Variants of a minibinder against a bacterial YCII-related domain-containing protein

The target is a bacterial YCII-related domain-containing protein, taken here as this sequence: MKYMLLMCRDEQAWDRLSVTERQQIYGESMKLAQELTSRGQYLSGSPLHPSSSATSVRVRDGKRLVTDGPFAETREQLGGDMLSDVRDLDEAIAIAARVPLARTSTVEVRPLREGPPT

The starting binder, the first parent, has 93 residues: SLGDAAILKKLLQILRDVMKKAQEVKAELEKEKAENPEKAETYDNIIKLAQLMYDMLQKTVDEVKADPANAVKQSDIMANFAKFIYQHLMMLQ

The two are predicted to dock like this:
């Protein structure tokens, strides 16, 4: 079963971390990704630049509306994703809990929709 | 598809290209360390992380060589791991 893990980072908390703390987080992230890859459970991942780099686009009454920044002003902002292939939701939650981000921010687990609805 | 041998050659080339990038990032960080001796510990820690990334890719190369049939089956996943490493190497700069 495929689950997307959405990395919702508290960017202010990240910016306050020491070099040592950031290095530990990177090392843990690399080791987790290597383990999942060897199990065939890591399908893809896309780290994102900070939310300050975001551009939000809407179309209203045929007009393109473009604004700087993320579409929502929240304490935690989307910072990346990981697509995983696992047995069930319990395994997806167990993996999400191992993501270092989960200790200071949020990893949202979302099942992928299977093929077109019948 | 060009067959199994073509898949393995492409996969190994991707892995080796990212390993080369890791060595380039390390070399640049060593140069910056020499120019900023008061920050030497910070640079050493980042260099160690880049070395870890290199070692993880070398391990993947060794796995491809030890079991080529599995590497053909897992080639997209192994290539995505290399992409993940590459993206994190770029973040070290």
């Amino acid at each position: 079963m495929k689950y997307m893990l959405l990395m919702c980072r508290d960017e202010q908390a990240w910016d306050r971390l020491s070099v040592t703390e950031r290095q530990q987080i990177y090392g843990e992230s690399m080791k987790l990704a290597q383990e999942l890859t060897s199990r065939g459970q890591y399908l893809s991942g896309s780290p994102l630049h900070p939310s300050s780099s975001a551009t939000s686009v809407r179309v209203r009454d045929g007009k393109r509306l473009v604004t700087d920044g993320p579409f929502a002003e929240t304490r935690e902002q989307l910072g990346g994703d990981m697509l995983s292939d696992v047995r069930d939701l319990d395994e997806a939650i167990a993996i999400a809990a191992r993501v270092p981000l989960a200790r200071t921010s949020t990893v949202e687990v979302r099942p992928l929709r299977e093929g077109p609805p019948t | 598809s060009l067959g199994d041998a073509a898949i393995l050659k492409k996969l190994l080339q991707i892995l080796r290209d990212v390993m080369k990038k890791a060595q380039e990032v390390k070399a640049e960080l060593e140069k910056e360390k020499a120019e900023n001796p008061e920050k030497a510990e910070t640079y050493d820690n980042i260099i160690k992380l880049a070395q870890l990334m290199y070692d993880m890719l070398q391990k993947t190369v060794d796995e491809v060589k030890a079991d080529p049939a599995n590497a053909v089956k897992q080639s997209d996943i192994m290539a995505n791991f290399a992409k993940f490493i590459y993206q994190h190497l770029m973040m070290l700069q």

All complexes here are modeled, and all binding outcomes are predicted from them rather than measured.

The first mutant has glutamine in place of Phe81, which sits on the binder's third helix and rests against target Ala33, Gln34 and Thr37. The result is a looser predicted binder than the parent. The mutant cannot be placed reliably on the target, so its contacts are unknown. A flexible polar side chain probably covers this helical patch less well than an aromatic ring.

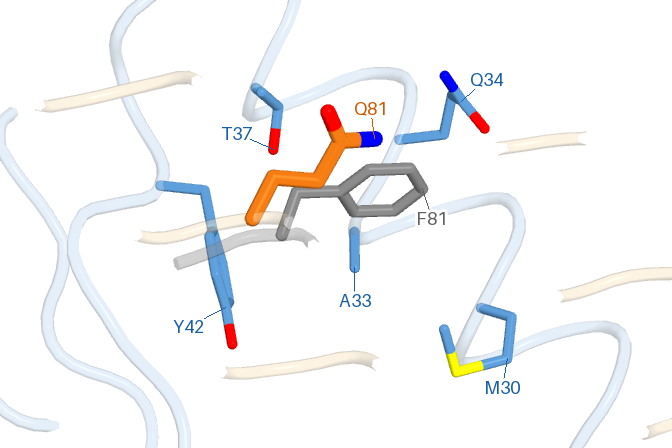
Glutamine in place of binder Phe81 near target Ala33, Gln34 and Thr37, with the old side chain gray, the new one orange and target residues blue. The close-ups each come from a single predicted structure, whose polar contacts are dashed; the text goes by what most predictions agree on, which may be fewer bonds.

The next edit is aspartate in place of Asn80, a third-helix residue that hydrogen bonds to the backbone of target Leu43. Carrying it, the binder is impaired in predicted binding, and its position is uncertain. Asparagine's side chain can donate a hydrogen bond while charged aspartate can only accept, so the edit may remove a donor that the target backbone needs.

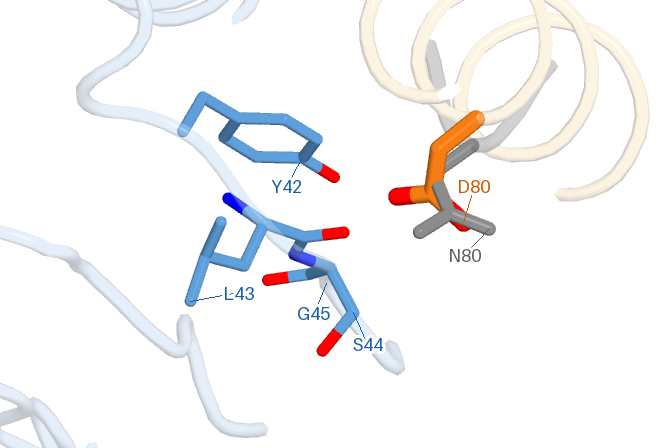
Aspartate in place of binder Asn80, beside target Tyr42, Leu43, Ser44 and Gly45.

On the second helix, leucine goes in place of Ile46, which only grazes target Gln23. The swap is expected to leave an equally good binder, and the parent stays. Leucine lies more fully against Gln23, but trading similar hydrocarbons beside a polar residue seems to matter little.

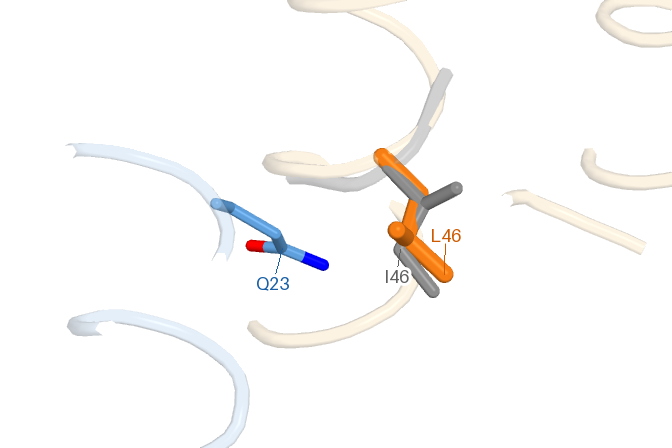
Leucine in place of binder Ile46, beside target Gln23.

Now take threonine in place of Met56, a second-helix residue lying against target Met30, Lys31 and Gln34. This edit is predicted to make the design bind worse. No dependable arrangement of the complex emerges, but a short, polar, branched side chain plausibly fails to reach the surface that methionine covers.

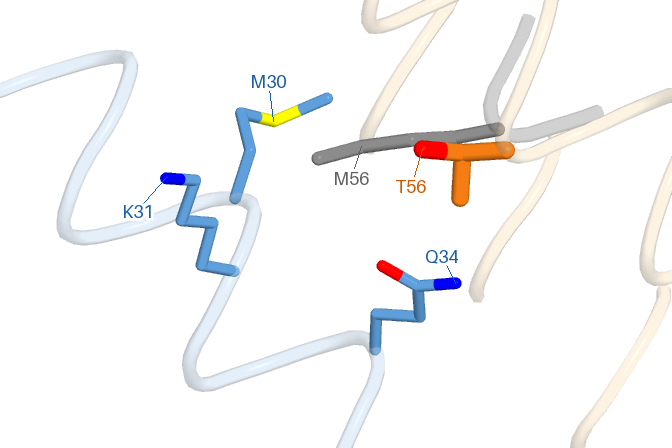
Threonine in place of binder Met56, with target Met30, Lys31 and Gln34.

Another mutant has tryptophan in place of Met56, again changing the partner of target Met30, Lys31 and Gln34. Following this edit, the target is expected to be bound less well than by the parent. The model is too uncertain to supply contacts. The rigid double ring may be too bulky to sit between the binder and target helices.

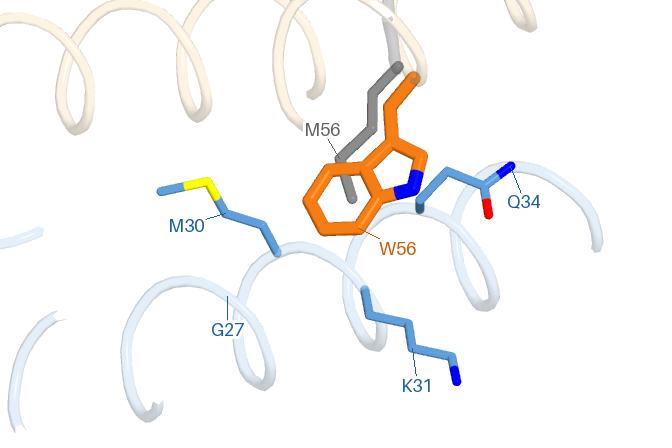
Tryptophan in place of binder Met56, with target Gly27, Met30, Lys31 and Gln34.

Two edits now come together: histidine in place of Met56, and valine in place of Phe84 on the third helix. The methionine touches target Met30, Lys31 and Gln34, and the phenylalanine touches target Met30, Ala33 and Tyr42. The pair gives a looser predicted binder than the parent, with no trustworthy placement. Both edits could thin the hydrophobic cover over target Met30, though their effects cannot be separated.

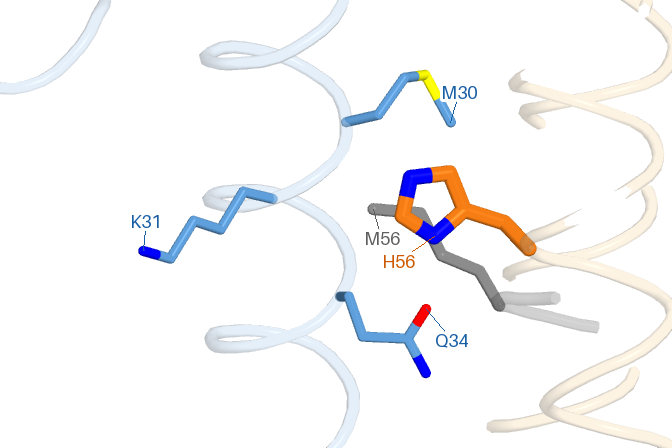
Histidine in place of binder Met56, with target Met30, Lys31 and Gln34.

Consider leucine in place of Met56, at the same site facing target Met30, Lys31 and Gln34. With this edit, the binder is greatly improved in predicted binding and becomes the parent. Leucine touches the same residues, but its neighbors gain contacts: binder Leu52 meets target Gly27, binder Lys59 leans on target Gln34, and binder Thr60 hydrogen bonds to that glutamine. Compact and less flexible than methionine, leucine probably lets this stretch of helix seat better.

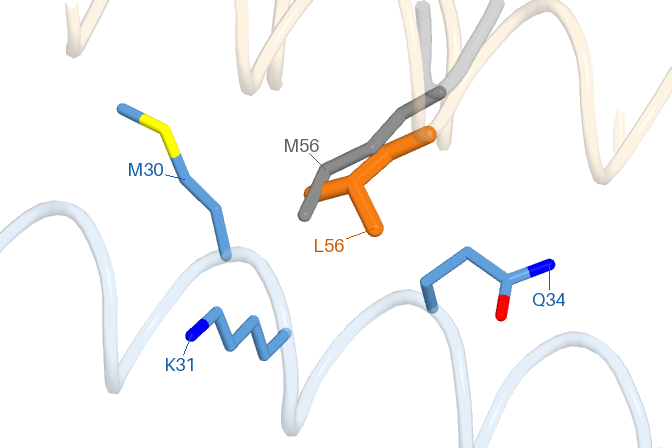
Leucine in place of binder Met56, with target Met30, Lys31 and Gln34.

With Leu56 carried forward, asparagine goes in place of Ile77, a third-helix residue touching target Thr37, Gly40, Tyr42 and Leu43. The swap leaves a stronger predicted binder and is also kept. Asparagine retains only the Tyr42 and Leu43 contacts, while target Tyr42 exchanges binder Phe84 for binder Phe81 as a partner. An amide may suit this junction of loop and strand better than a hydrocarbon, although the contacts do not clearly explain the gain.

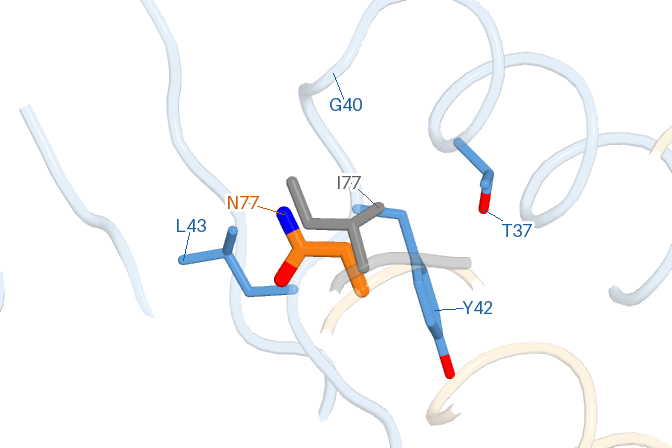
Asparagine in place of binder Ile77, with target Thr37, Gly40, Tyr42 and Leu43.

The next mutant has isoleucine in place of Leu56, which rests on target Met30, Lys31 and Gln34. The edit makes predicted binding worse. Isoleucine keeps those partners, but binder Leu49 loses contact with target Met30. Since the two side chains are isomers, shape is the likely cause: branching next to the backbone may disturb the neighboring fit.

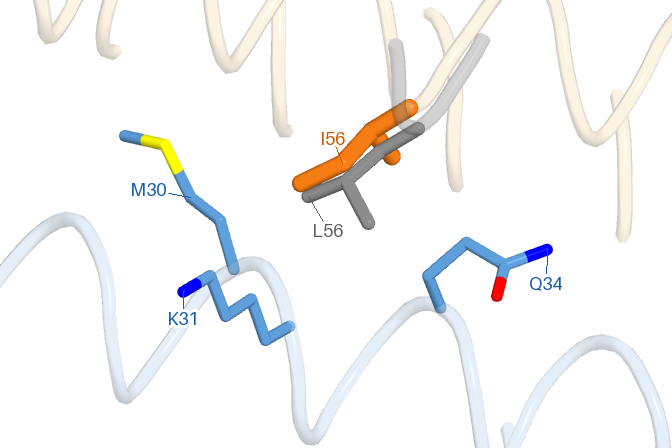
Isoleucine in place of binder Leu56, with target Met30, Lys31 and Gln34.

Phenylalanine in place of Leu56 alters the same contact with target Met30, Lys31 and Gln34. After this edit, the target is expected to be bound far less well than by the parent. The ring still touches these residues, but binder Leu49 leaves target Met30, binder Leu52 leaves target Lys31, and binder Thr60 loses its hydrogen bond to target Gln34. Binder Phe84 regains target Tyr42, apparently too little to compensate. The larger side chain probably props the helices apart.

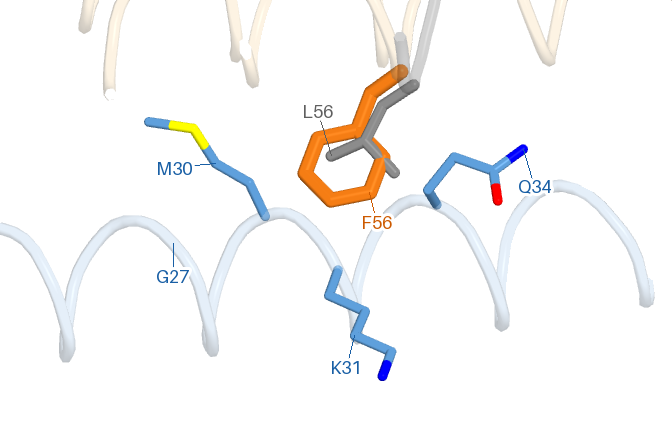
Phenylalanine in place of binder Leu56, with target Gly27, Met30, Lys31 and Gln34.

Near the end of the third helix, methionine goes in place of Leu92, which just brushes target Gln23. The resulting binder is predicted to be about as tight as the parent, and the edit is not kept. Methionine finds no lasting partner. Binder Ile46 gains contact with target Gln23 while binder His88 loses target Pro47. Position 92 seems peripheral to the interface.

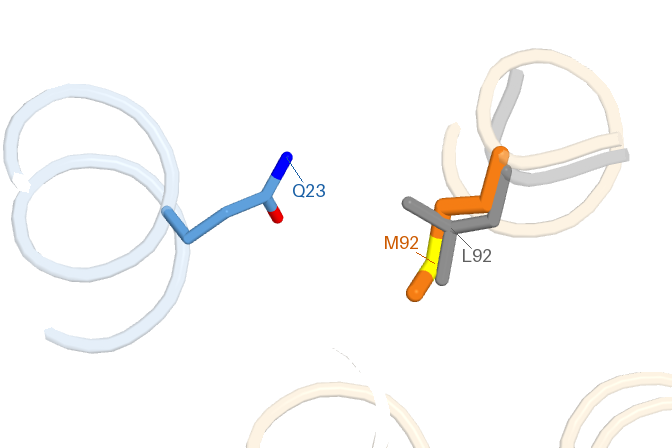
Methionine in place of binder Leu92, beside target Gln23.

A double mutant has valine in place of Leu52, which touches target Gly27 and Lys31 from the second helix, and phenylalanine in place of Met78, which touches target Thr37 from the third. Carrying both, the binder is essentially unchanged in predicted binding, so the parent stays. Valine only skims Lys31, and phenylalanine keeps the Thr37 contact. Both sites may be tolerant, or a loss at one may offset a gain at the other.

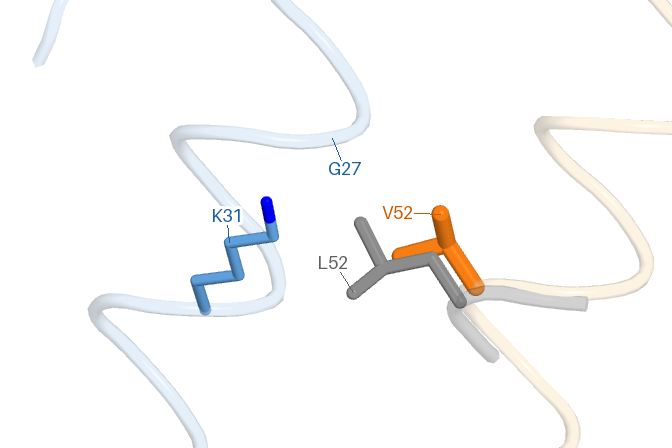
Valine in place of binder Leu52, with target Gly27 and Lys31.

Next comes lysine in place of Leu56, the residue set against target Met30, Lys31 and Gln34. This swap is expected to leave a far weaker binder. The model settles on no reliable complex. A likely reason is that lysine brings a positive charge into a closely packed site, right beside the target's own Lys31.

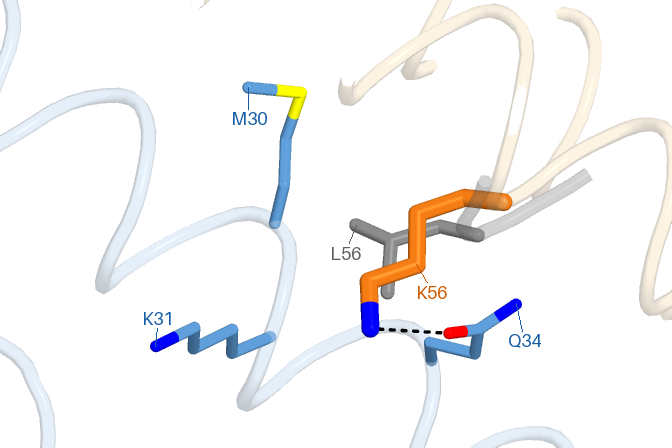
Lysine in place of binder Leu56, with target Met30, Lys31 and Gln34.

Methionine in place of Leu56 is now paired with tryptophan in place of Met91. The leucine contacts target Met30, Lys31 and Gln34, and the third-helix methionine contacts target Tyr26. Together the edits make predicted binding far worse. Binder Met56 keeps leucine's partners and adds a backbone hydrogen bond with target Gln34, and the tryptophan reaches target Tyr26 and Pro47. However, binder Thr60 and Glu63 lose their hydrogen bonds to target Gln34, and binder Leu49 leaves target Met30. The earlier comparison of methionine with leucine points to position 56, though tryptophan's share is unknown.

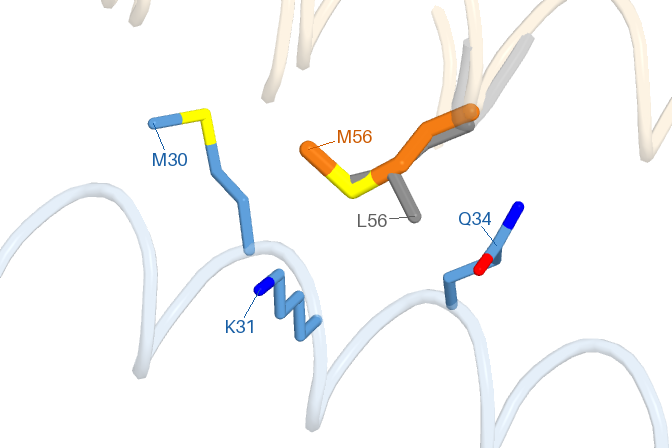
Methionine in place of binder Leu56, with target Met30, Lys31 and Gln34.

Another pair is tyrosine in place of Leu56, facing target Met30, Lys31 and Gln34, and tryptophan in place of Gln87, which touches target Pro47 from the third helix. Following these edits, the target is predicted to be bound much more poorly than by the parent. Both rings keep the old partners, but binder Asn45 loses its hydrogen bond to target Thr20, and binder Leu52 parts from target Gly27 and Lys31. Tyrosine may crowd the site as phenylalanine seems to, but neither edit is tested alone.

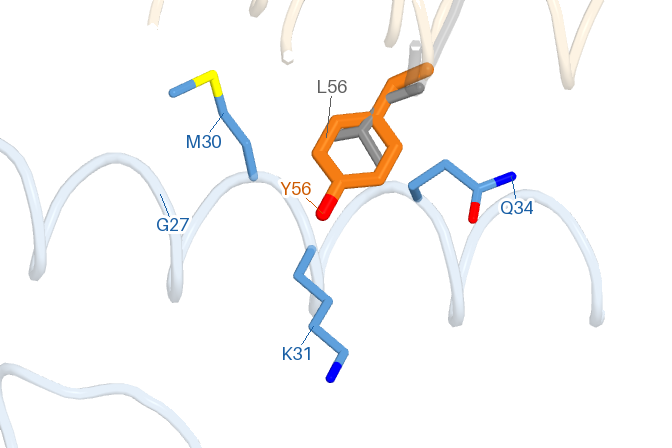
Tyrosine in place of binder Leu56, with target Gly27, Met30, Lys31 and Gln34.

Now aspartate goes in place of Asn77, which touches target Tyr42 and Leu43, and leucine in place of Asn80, which hydrogen bonds to the backbone of target Leu43 and touches target Ser44. The result is a far looser predicted binder than the parent. Aspartate makes only glancing contact with target Thr37 and Gly40 through Leu43, and leucine scarcely reaches Leu43. Leucine's side chain cannot make the hydrogen bond, a plausible cause, although the new charge may also contribute.

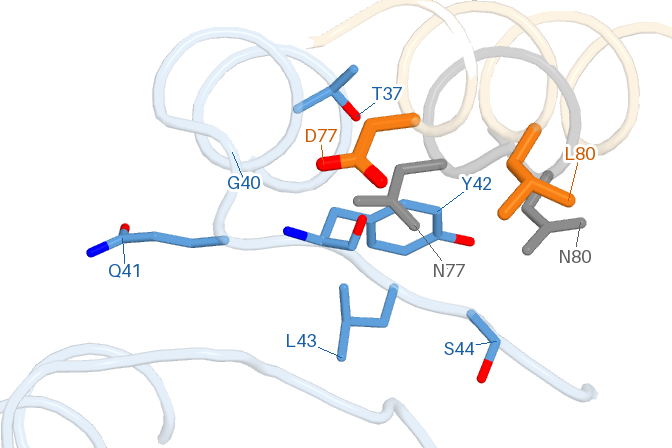
Aspartate in place of binder Asn77 and leucine in place of binder Asn80, with target Thr37 and Gly40 through Ser44.

The next mutant has aspartate in place of Thr42, a second-helix residue with no persistent target contact in the parent, and leucine in place of Phe84, which now touches target Met30 and Pro47. Carrying both, the binder is improved in predicted binding and becomes the parent. Aspartate meets target Val19, and leucine keeps the ring's partners while adding target Tyr42. Binder Leu49 and Met53 lose contact with target Met30. Leucine may fit more neatly between the target's helix and strand, but either edit could account for the gain.

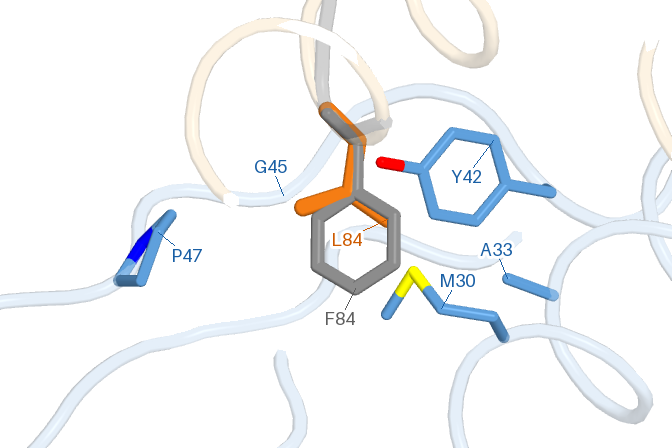
Leucine in place of binder Phe84, with target Met30, Ala33, Tyr42, Gly45 and Pro47.

This mutant is the best design overall and is predicted to bind far better than the start. It has aspartate in place of Thr42, leucine in place of Met56, asparagine in place of Ile77 and leucine in place of Phe84.

Its sequence is: SLGDAAILKKLLQILRDVMKKAQEVKAELEKEKAENPEKAEDYDNIIKLAQLMYDLLQKTVDEVKADPANAVKQSDNMANFAKLIYQHLMMLQ

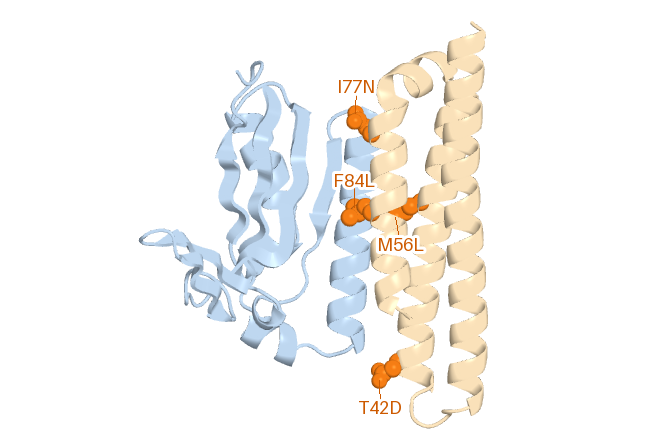
The whole final complex, with the target pale blue, the binder pale orange and the side chains that differ from the start as orange spheres.

The predictions favor a binder whose second and third helices fit closely around target Tyr26, Met30 and Gln34 and reach the strand at target Leu43. Binder position 56 has the clearest preference: leucine, a medium-sized hydrocarbon that appears to let binder Thr60 and Glu63 hydrogen bond to target Gln34. Several alternatives touch the same target residues yet fare worse, so judge a side chain by its neighbors' contacts as well as its own.

On the binder's third helix, the predictions favor phenylalanine at 81 against the target helix, asparagine at 80 for the strand's backbone, and asparagine over isoleucine at 77. Leucine at 84 and the second helix's aspartate at 42 are supported only as a pair. Binder positions 46 and 92 tolerate the hydrophobic exchanges tried, as do 52 and 78 when edited together. The predictions argue against aromatic, positively charged or beta-branched side chains at binder position 56, against glutamine at 81, and against giving up the amide at 80.